Side-chain swaps in a minibinder against a Corynebacterium DUF6968 protein

The binder covers a surface of the DUF6968 domain-containing protein from Corynebacterium made up of an exposed β-strand edge and the adjacent face of a helix, where hydrophobic side chains lie beside charged ones. All structures and effects described here are model predictions, and none has been checked by experiment.

Target sequence, possibly one domain of the protein: MSEHRVIAQRTYRDDEGEFTVGLRAPYQDGNDWICEIFTEGLDAGNLSVGGIDALQSIRLAVDMLDALIKTRPSAEAYGITGRF

Starting 93-residue binder: MKLKFIKKKMEFPKGGELTLEIDVEDNSIVMRLYRNGKYIASLRKEFDMDPEELREEVENNPDSEIFREVAKLGFPPFLSIFEEIIEEEEEEQ

Computed backbone of the complex, before any changes:
Amino acid sequence: MSEHRVIAQRTYRDDEGEFTVGLRAPYQDGNDWICEIFTEGLDAGNLSVGGIDALQSIRLAVDMLDALIKTRPSAEAYGITGRF
Amino acid sequence: MKLKFIKKKMEFPKGGELTLEIDVEDNSIVMRLYRNGKYIASLRKEFDMDPEELREEVENNPDSEIFREVAKLGFPPFLSIFEEIIEEEEEEQ
């Protein structure tokens, strides 16, 4: 299990049920800032992105979440269709 | 998946350089983006495979589903970065 806390997430629903995508607190690994992707109800495996600072790593993580949601094209959260 | 390179370098007229590397580390595929030789971004996707098995698949099958999966997840975040860098390099000219 990851030792970094989930700091943001959103739950979606589609024909297959519920799934959640999110991101964990960025951390520094040498000169890289790593943001791990959190999922439940999606078989995405372990994903992370890295950037030159924490904000960039979060931006890249959000773009990755958008890509993950699009693997489930009918997914909706509170009337919002898959977008960030 | 039609990734055309394990390493791809793009040079701009004023000498700027953008490099994309794709490597296998343990049971993960790692994409790293460098600008002028310096790291700017990465993406890591872990696979449920033995590391030796993953490395052989990547090395021997450039059209594999593994590359296709990484491309589907990796290109949207990296595309925005590519477009911003290309615009910056063109404006400096």

The binder's fourth strand pairs with the target's edge from N46 to G50, while its second helix lies against the target helix around R59 to L68. Each round applies swaps to the baseline, the best design so far. Swapped residues always belong to the binder.

Round 1 makes Y39L and S42K on the fourth strand. Y39 rests on target D32 and G51 and hydrogen bonds to the backbone of G50 and G51, while S42 bonds to the target's G50 backbone. Predicted affinity is far lower, and no reliable complex emerges. Leucine lacks the tyrosine hydroxyl and lysine is much longer than serine, so either could disturb this end of the strand pairing.

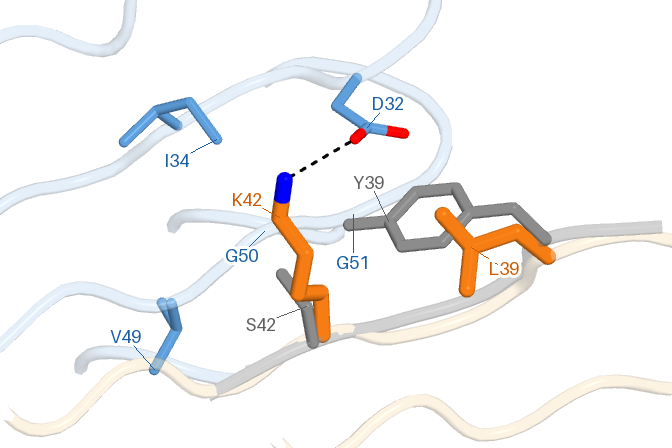
S42K and Y39L near target D32, G50 and G51, with old side chains in gray, new ones in orange and target residues in blue. Only one of the repeated predictions is pictured each time, with dashes for its possible hydrogen bonds; a bond that most other predictions lack is treated as absent in the text.

Round 2 combines L43Q on the strand with P77E in the second helix. Both original residues touch target M64, and P77 also meets D63. The swaps are predicted to impair binding severely, leaving the binder's placement uncertain. Polar groups probably suit the methionine poorly, and glutamate may also be repelled by D63.

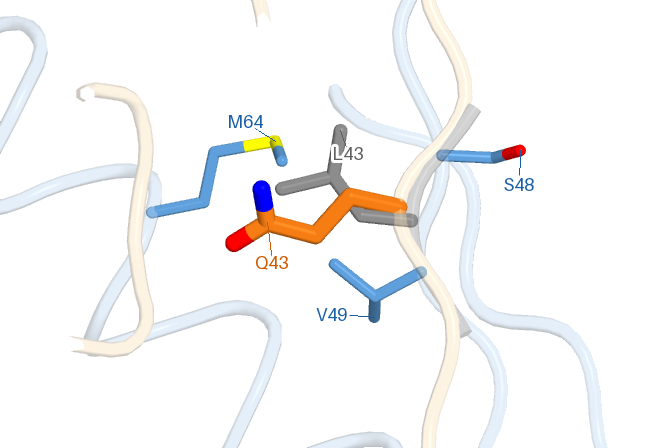
L43Q with target S48, V49 and M64.

Round 3 introduces K4F, L43V and L73Y. K4, on the first strand, has no persistent target contact; L43 touches target M64, and L73, in the second helix, lies against L47, M64 and L68. The predicted effect is positive, and all three swaps enter the baseline. V43 still meets M64, Y73 rests on L47 and L68, and F4 stays off the interface. An aromatic ring may cover this hydrophobic patch well, although no swap can be credited individually.

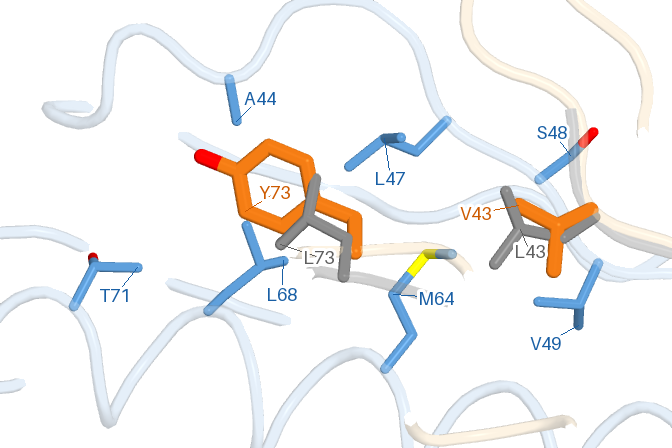
L73Y and L43V with target L47, V49, M64, L68 and T71.

In round 4 the swaps are L54F in the first helix, and F78Y and I81V in the second. Only I81 touches the target consistently, at L60. Predicted affinity falls sharply. V81 only grazes L60, and binder E46 loses its side-chain contacts with target N46. F54 and Y78 make no lasting contact, but might alter the binder's own packing and thereby its fit.

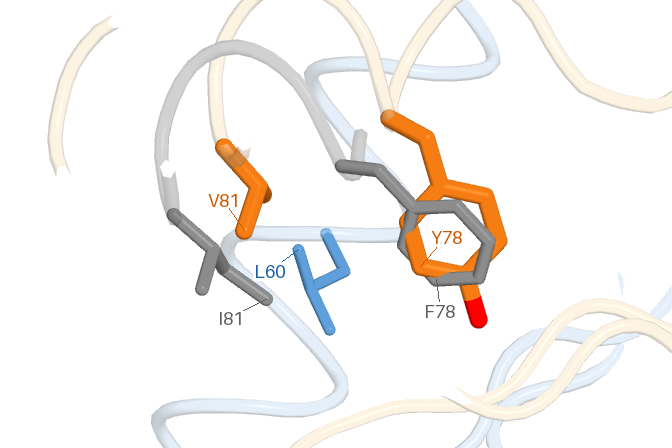
I81V and F78Y with target L60.

Round 5 pairs Y39N with P76F. Y39 covers target D32 and G51 and bonds to the nearby backbone, and P76, in the second helix, sits on target A67. The predicted effect is strongly negative, with no dependable binding arrangement. Asparagine may be too short to stand in for tyrosine, or phenylalanine too bulky for the close approach to A67.

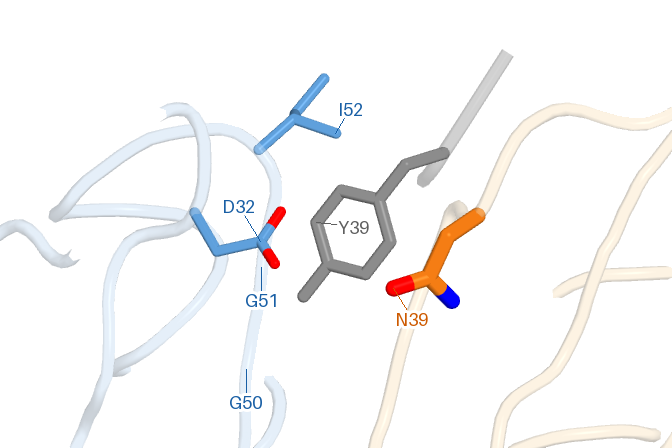
Y39N with target D32, G50, G51 and I52.

M10H, S80E and I81V make up round 6. M10 is a loop residue off the interface, S80 in the second helix hydrogen bonds to target D63, and I81 touches L60. Together they are predicted to impair binding greatly. H10 and E80 find no stable partner, V81 only brushes L60 and D63, and binder Y73 leaves target L47. Replacing a hydrogen-bond donor with an acid beside D63 is a plausible cause.

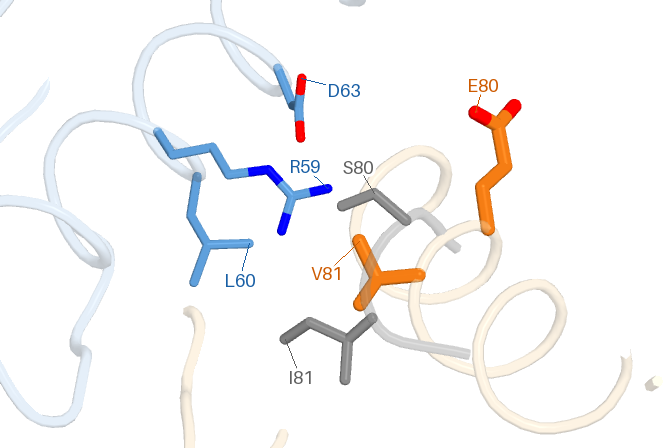
I81V and S80E with target R59, L60 and D63.

Round 7 changes neighboring strand residues through S42W and V43H. S42 bonds to the target's G50 backbone, and V43 contacts M64. Predicted affinity is much lower. W42 spreads over target I34, S48 and G50, and H43 still reaches M64, but the binder shifts: Y39 loses its hydrogen bonds to G50 and G51, and Y73 loses L47. The larger rings seem to fit only by displacing established contacts.

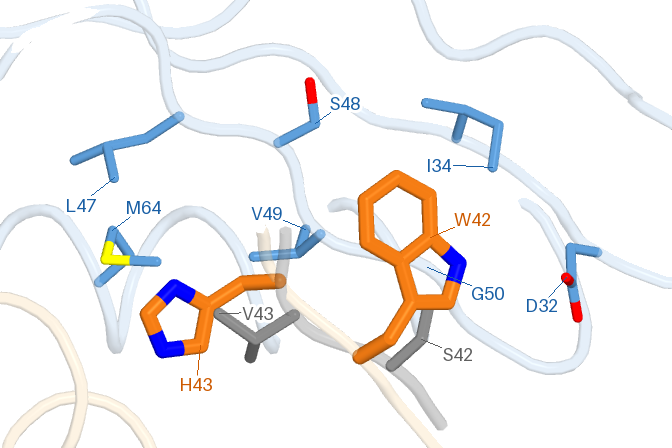
S42W and V43H with target I34, S48, G50 and M64.

Round 8 tests F67A and E84R, both in the second helix. Binder F67 has no regular target contact, whereas E84 forms a salt bridge with target R59. The predicted effect is negative. Neither new residue engages the target. Charge reversal opposite R59 is the likely reason, though removing the phenylalanine could also loosen the binder's fold.

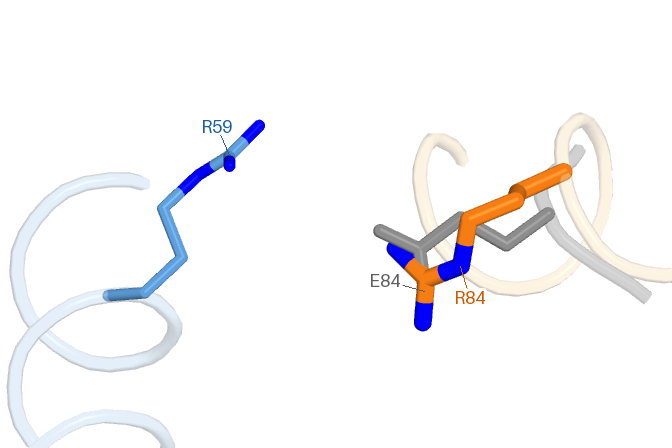
E84R with target R59.

Round 9 brings I40L on the fourth strand and E59K in a loop. I40 lightly touches target G50, G51, I52 and Q56, and binder E59 has no consistent partner. This pair is predicted to improve binding and joins the baseline. L40 makes the same marginal contacts, K59 remains off the interface, and binder Y39 loses its hydrogen bond to target G51. The contacts do not explain the gain.

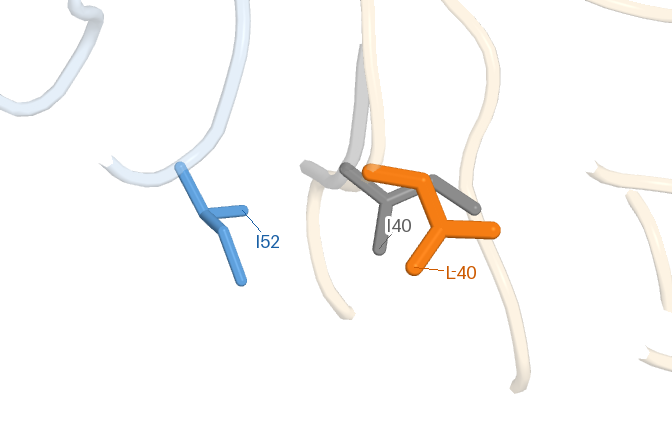
I40L with target I52.

Round 10 applies S42V, Y73M and E84V. S42 bonds to the target's G50 backbone, Y73 covers L47, M64 and L68, and E84 pairs with R59. A large drop in predicted affinity follows. V42 keeps the main-chain pairing and touches target D32, but has no hydroxyl; M73 retains only L47, and V84 hardly reaches R59. Binder R32 and Y39 gain polar contacts with target D32, which apparently cannot offset losses spread across the interface.

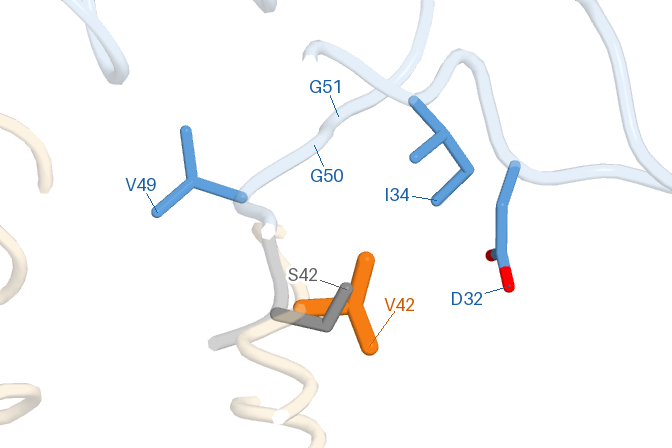
S42V with target D32, I34 and G50.

The swaps in round 11 are R44Q and I81H. R44 pairs through its main chain with target S48, and I81 lies against L60. Binding is predicted to be badly impaired, and the model cannot settle on a complex. Glutamine can in principle keep the main-chain bond, so suspicion falls on the polar histidine beside L60, though a role for the arginine side chain remains possible.

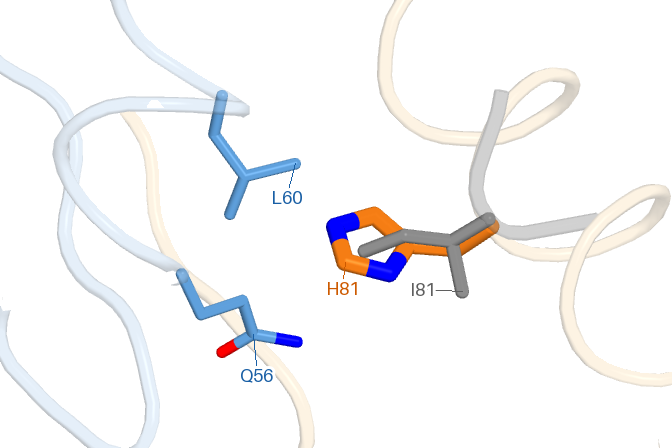
I81H with target Q56 and L60, the variant laid onto the earlier design's pose.

Round 12 alters the second helix with P76Q and S80A. P76 rests on target A67, and S80 hydrogen bonds to R59 and D63 in this baseline. The predicted effect is large and negative. Neither replacement holds on to the target, and binder Y73 moves from M64 toward D43 and A44. Losing the proline's close fit, the serine's hydroxyl or both probably lets the helix slip.

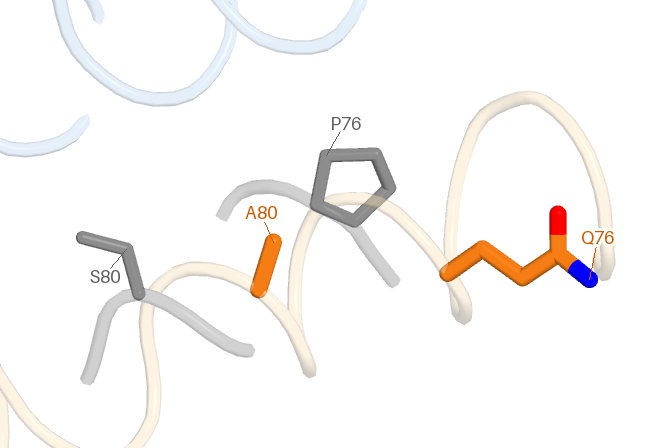
S80A and P76Q, with the old binder laid onto the new pose and no target residue close enough to draw.

Round 13 places acids at two sites, L40E and P77D. L40 skims the target around I52 and Q56, while P77 nestles against L60, D63 and M64. Predicted affinity is substantially lower. E40 remains peripheral, but D77 has no lasting contact, and binder P76 and I81 lose target A67 and L60, respectively. As with glutamate in round 2, an acid at position 77 seems poorly matched to hydrophobic residues flanking an aspartate.

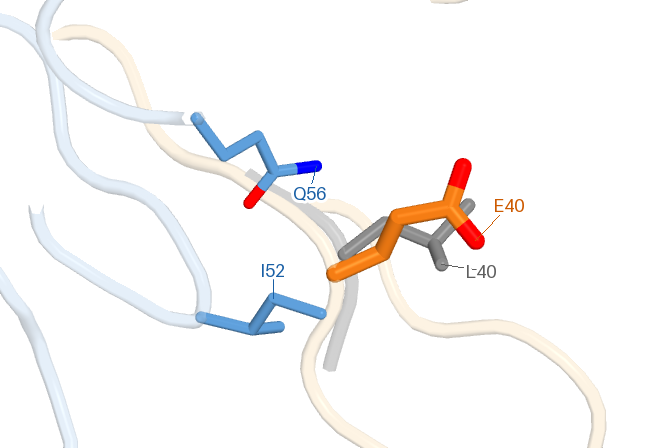
L40E with target I52 and Q56.

Round 14 combines Y73Q and P77W. Y73 spans target L47, M64 and L68, and P77 meets L60, D63 and M64. The combination is predicted to impair binding severely. W77 keeps the proline's partners, reaches V49 and bonds to the L60 backbone, but Q73 touches only L47. Binder K45 and E46 also lose hydrogen bonds to target A44 and N46. Reduced hydrophobic cover at 73 or crowding at 77 could be responsible.

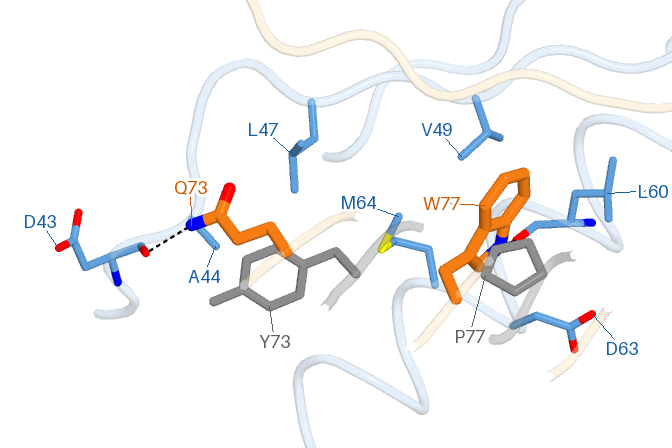
Y73Q and P77W with target L47, V49, L60, D63 and M64.

Round 15 makes V24A and I81V. V24, on the second strand, is off the interface, and I81 contacts target L60. Predicted affinity is higher, and both swaps pass into the baseline. A24 has no target partner, and V81 rests properly on L60 this time. The contacts offer no clear reason for the gain, but it suggests that the losses in rounds 4 and 6 depended on the swaps accompanying I81V or on the earlier baseline.

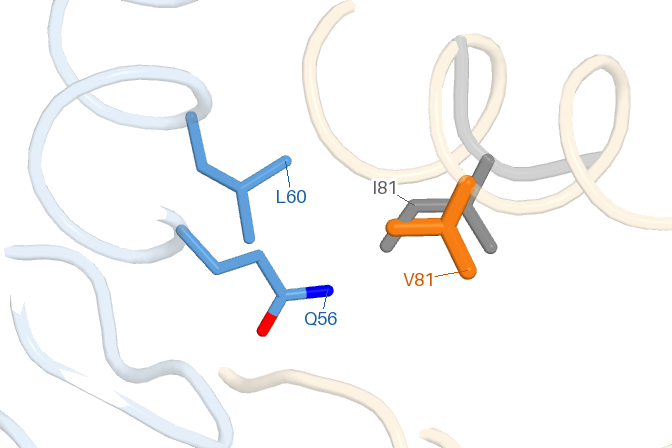
I81V with target Q56 and L60.

Round 16 tries E69K, F78Y and S80E, all in the second helix. E69 and F78 make no persistent target contact, and S80 bonds to target D63. The predicted effect is strongly negative, and no trustworthy placement is found. Both F78Y and S80E have appeared in earlier large losses, so an acid facing D63 and a hydroxyl disturbing the binder's packing are each candidates.

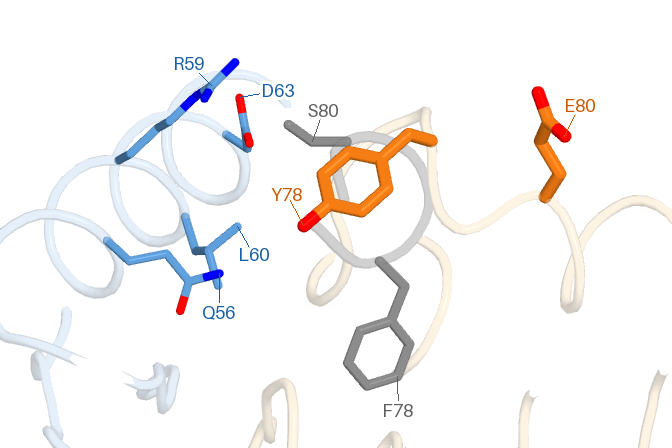
S80E and F78Y with target R59, L60 and D63, the variant laid onto the earlier design's pose.

In round 17, S80E accompanies E84K. S80 hydrogen bonds to target D63, and E84 forms the salt bridge with R59. Predicted affinity drops steeply. E80 pairs instead with target K70, K84 has no stable partner, and binder Y73 leaves L47 and M64. Like charges at both original sites probably push the helix out of register, and the new salt bridge does not appear to compensate.

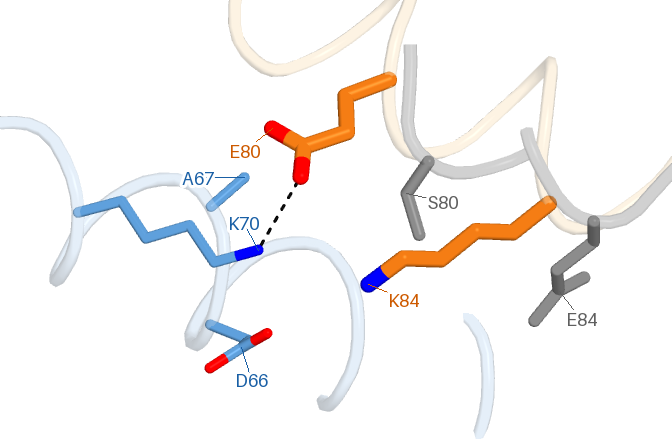
S80E and E84K with target D66, A67 and K70, the old binder laid onto the new pose.

Round 18 makes E46T on the fourth strand and P76V in the second helix. E46 engages target N46 through both main chain and side chain, and P76 touches A67. These swaps are predicted to impair binding. T46 keeps only the main-chain bond, while V76 touches D63 as well as A67, and binder P77 loses D63. The shorter reach of threonine may account for the decline, as may a change in how the helix sits.

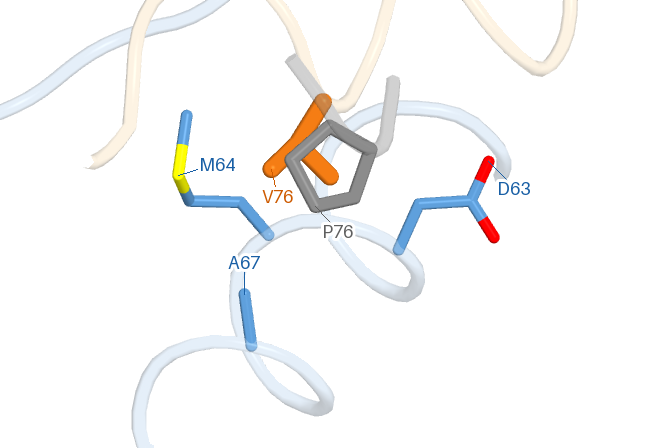
P76V with target D63, M64 and A67.

The best design overall is the baseline from round 15, carrying K4F, V24A, I40L, L43V, E59K, L73Y and I81V. Its interface is modelled with confidence, and its predicted affinity is far higher than that of the starting binder.

Final sequence: MKLFFIKKKMEFPKGGELTLEIDAEDNSIVMRLYRNGKYLASVRKEFDMDPEELREEVKNNPDSEIFREVAKYGFPPFLSVFEEIIEEEEEEQ

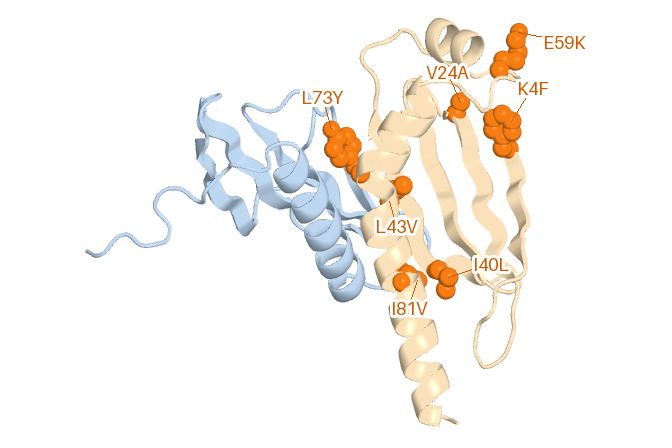
The whole final complex, with the target in pale blue, the binder in pale orange and side chains that differ from the start as orange spheres.

Because swaps came in groups, the preferences at single positions are inferences. Along the target's strand edge, the predictions favor main-chain pairing of binder residues 42, 44 and 46 with G50, S48 and N46. They favor tyrosine at 39 to cover target D32, G51 and I52, a small hydroxyl at 42, and glutamate at 46 to reach the N46 side chain. Binder K45 adds contacts with target A44 and L47.

On the hydrophobic patch, the predictions favor a compact aliphatic residue at binder position 43 against target M64, tyrosine at 73 over L47, M64, A67 and L68, and valine or isoleucine at 81 against L60. Prolines at 76 and 77 fit closely against the target helix. At the charged rim, the favored arrangement is serine at 80 bonding to target D63 and glutamate at 84 pairing with R59.

The predictions argue against acids at binder positions 77 and 80, bases at 84, polar replacements at 43 and 81, and bulky side chains at 42, 76 or 77. They favor conservative hydrophobic adjustments that keep the strand and helix seated together over new contacts gained at the expense of existing ones.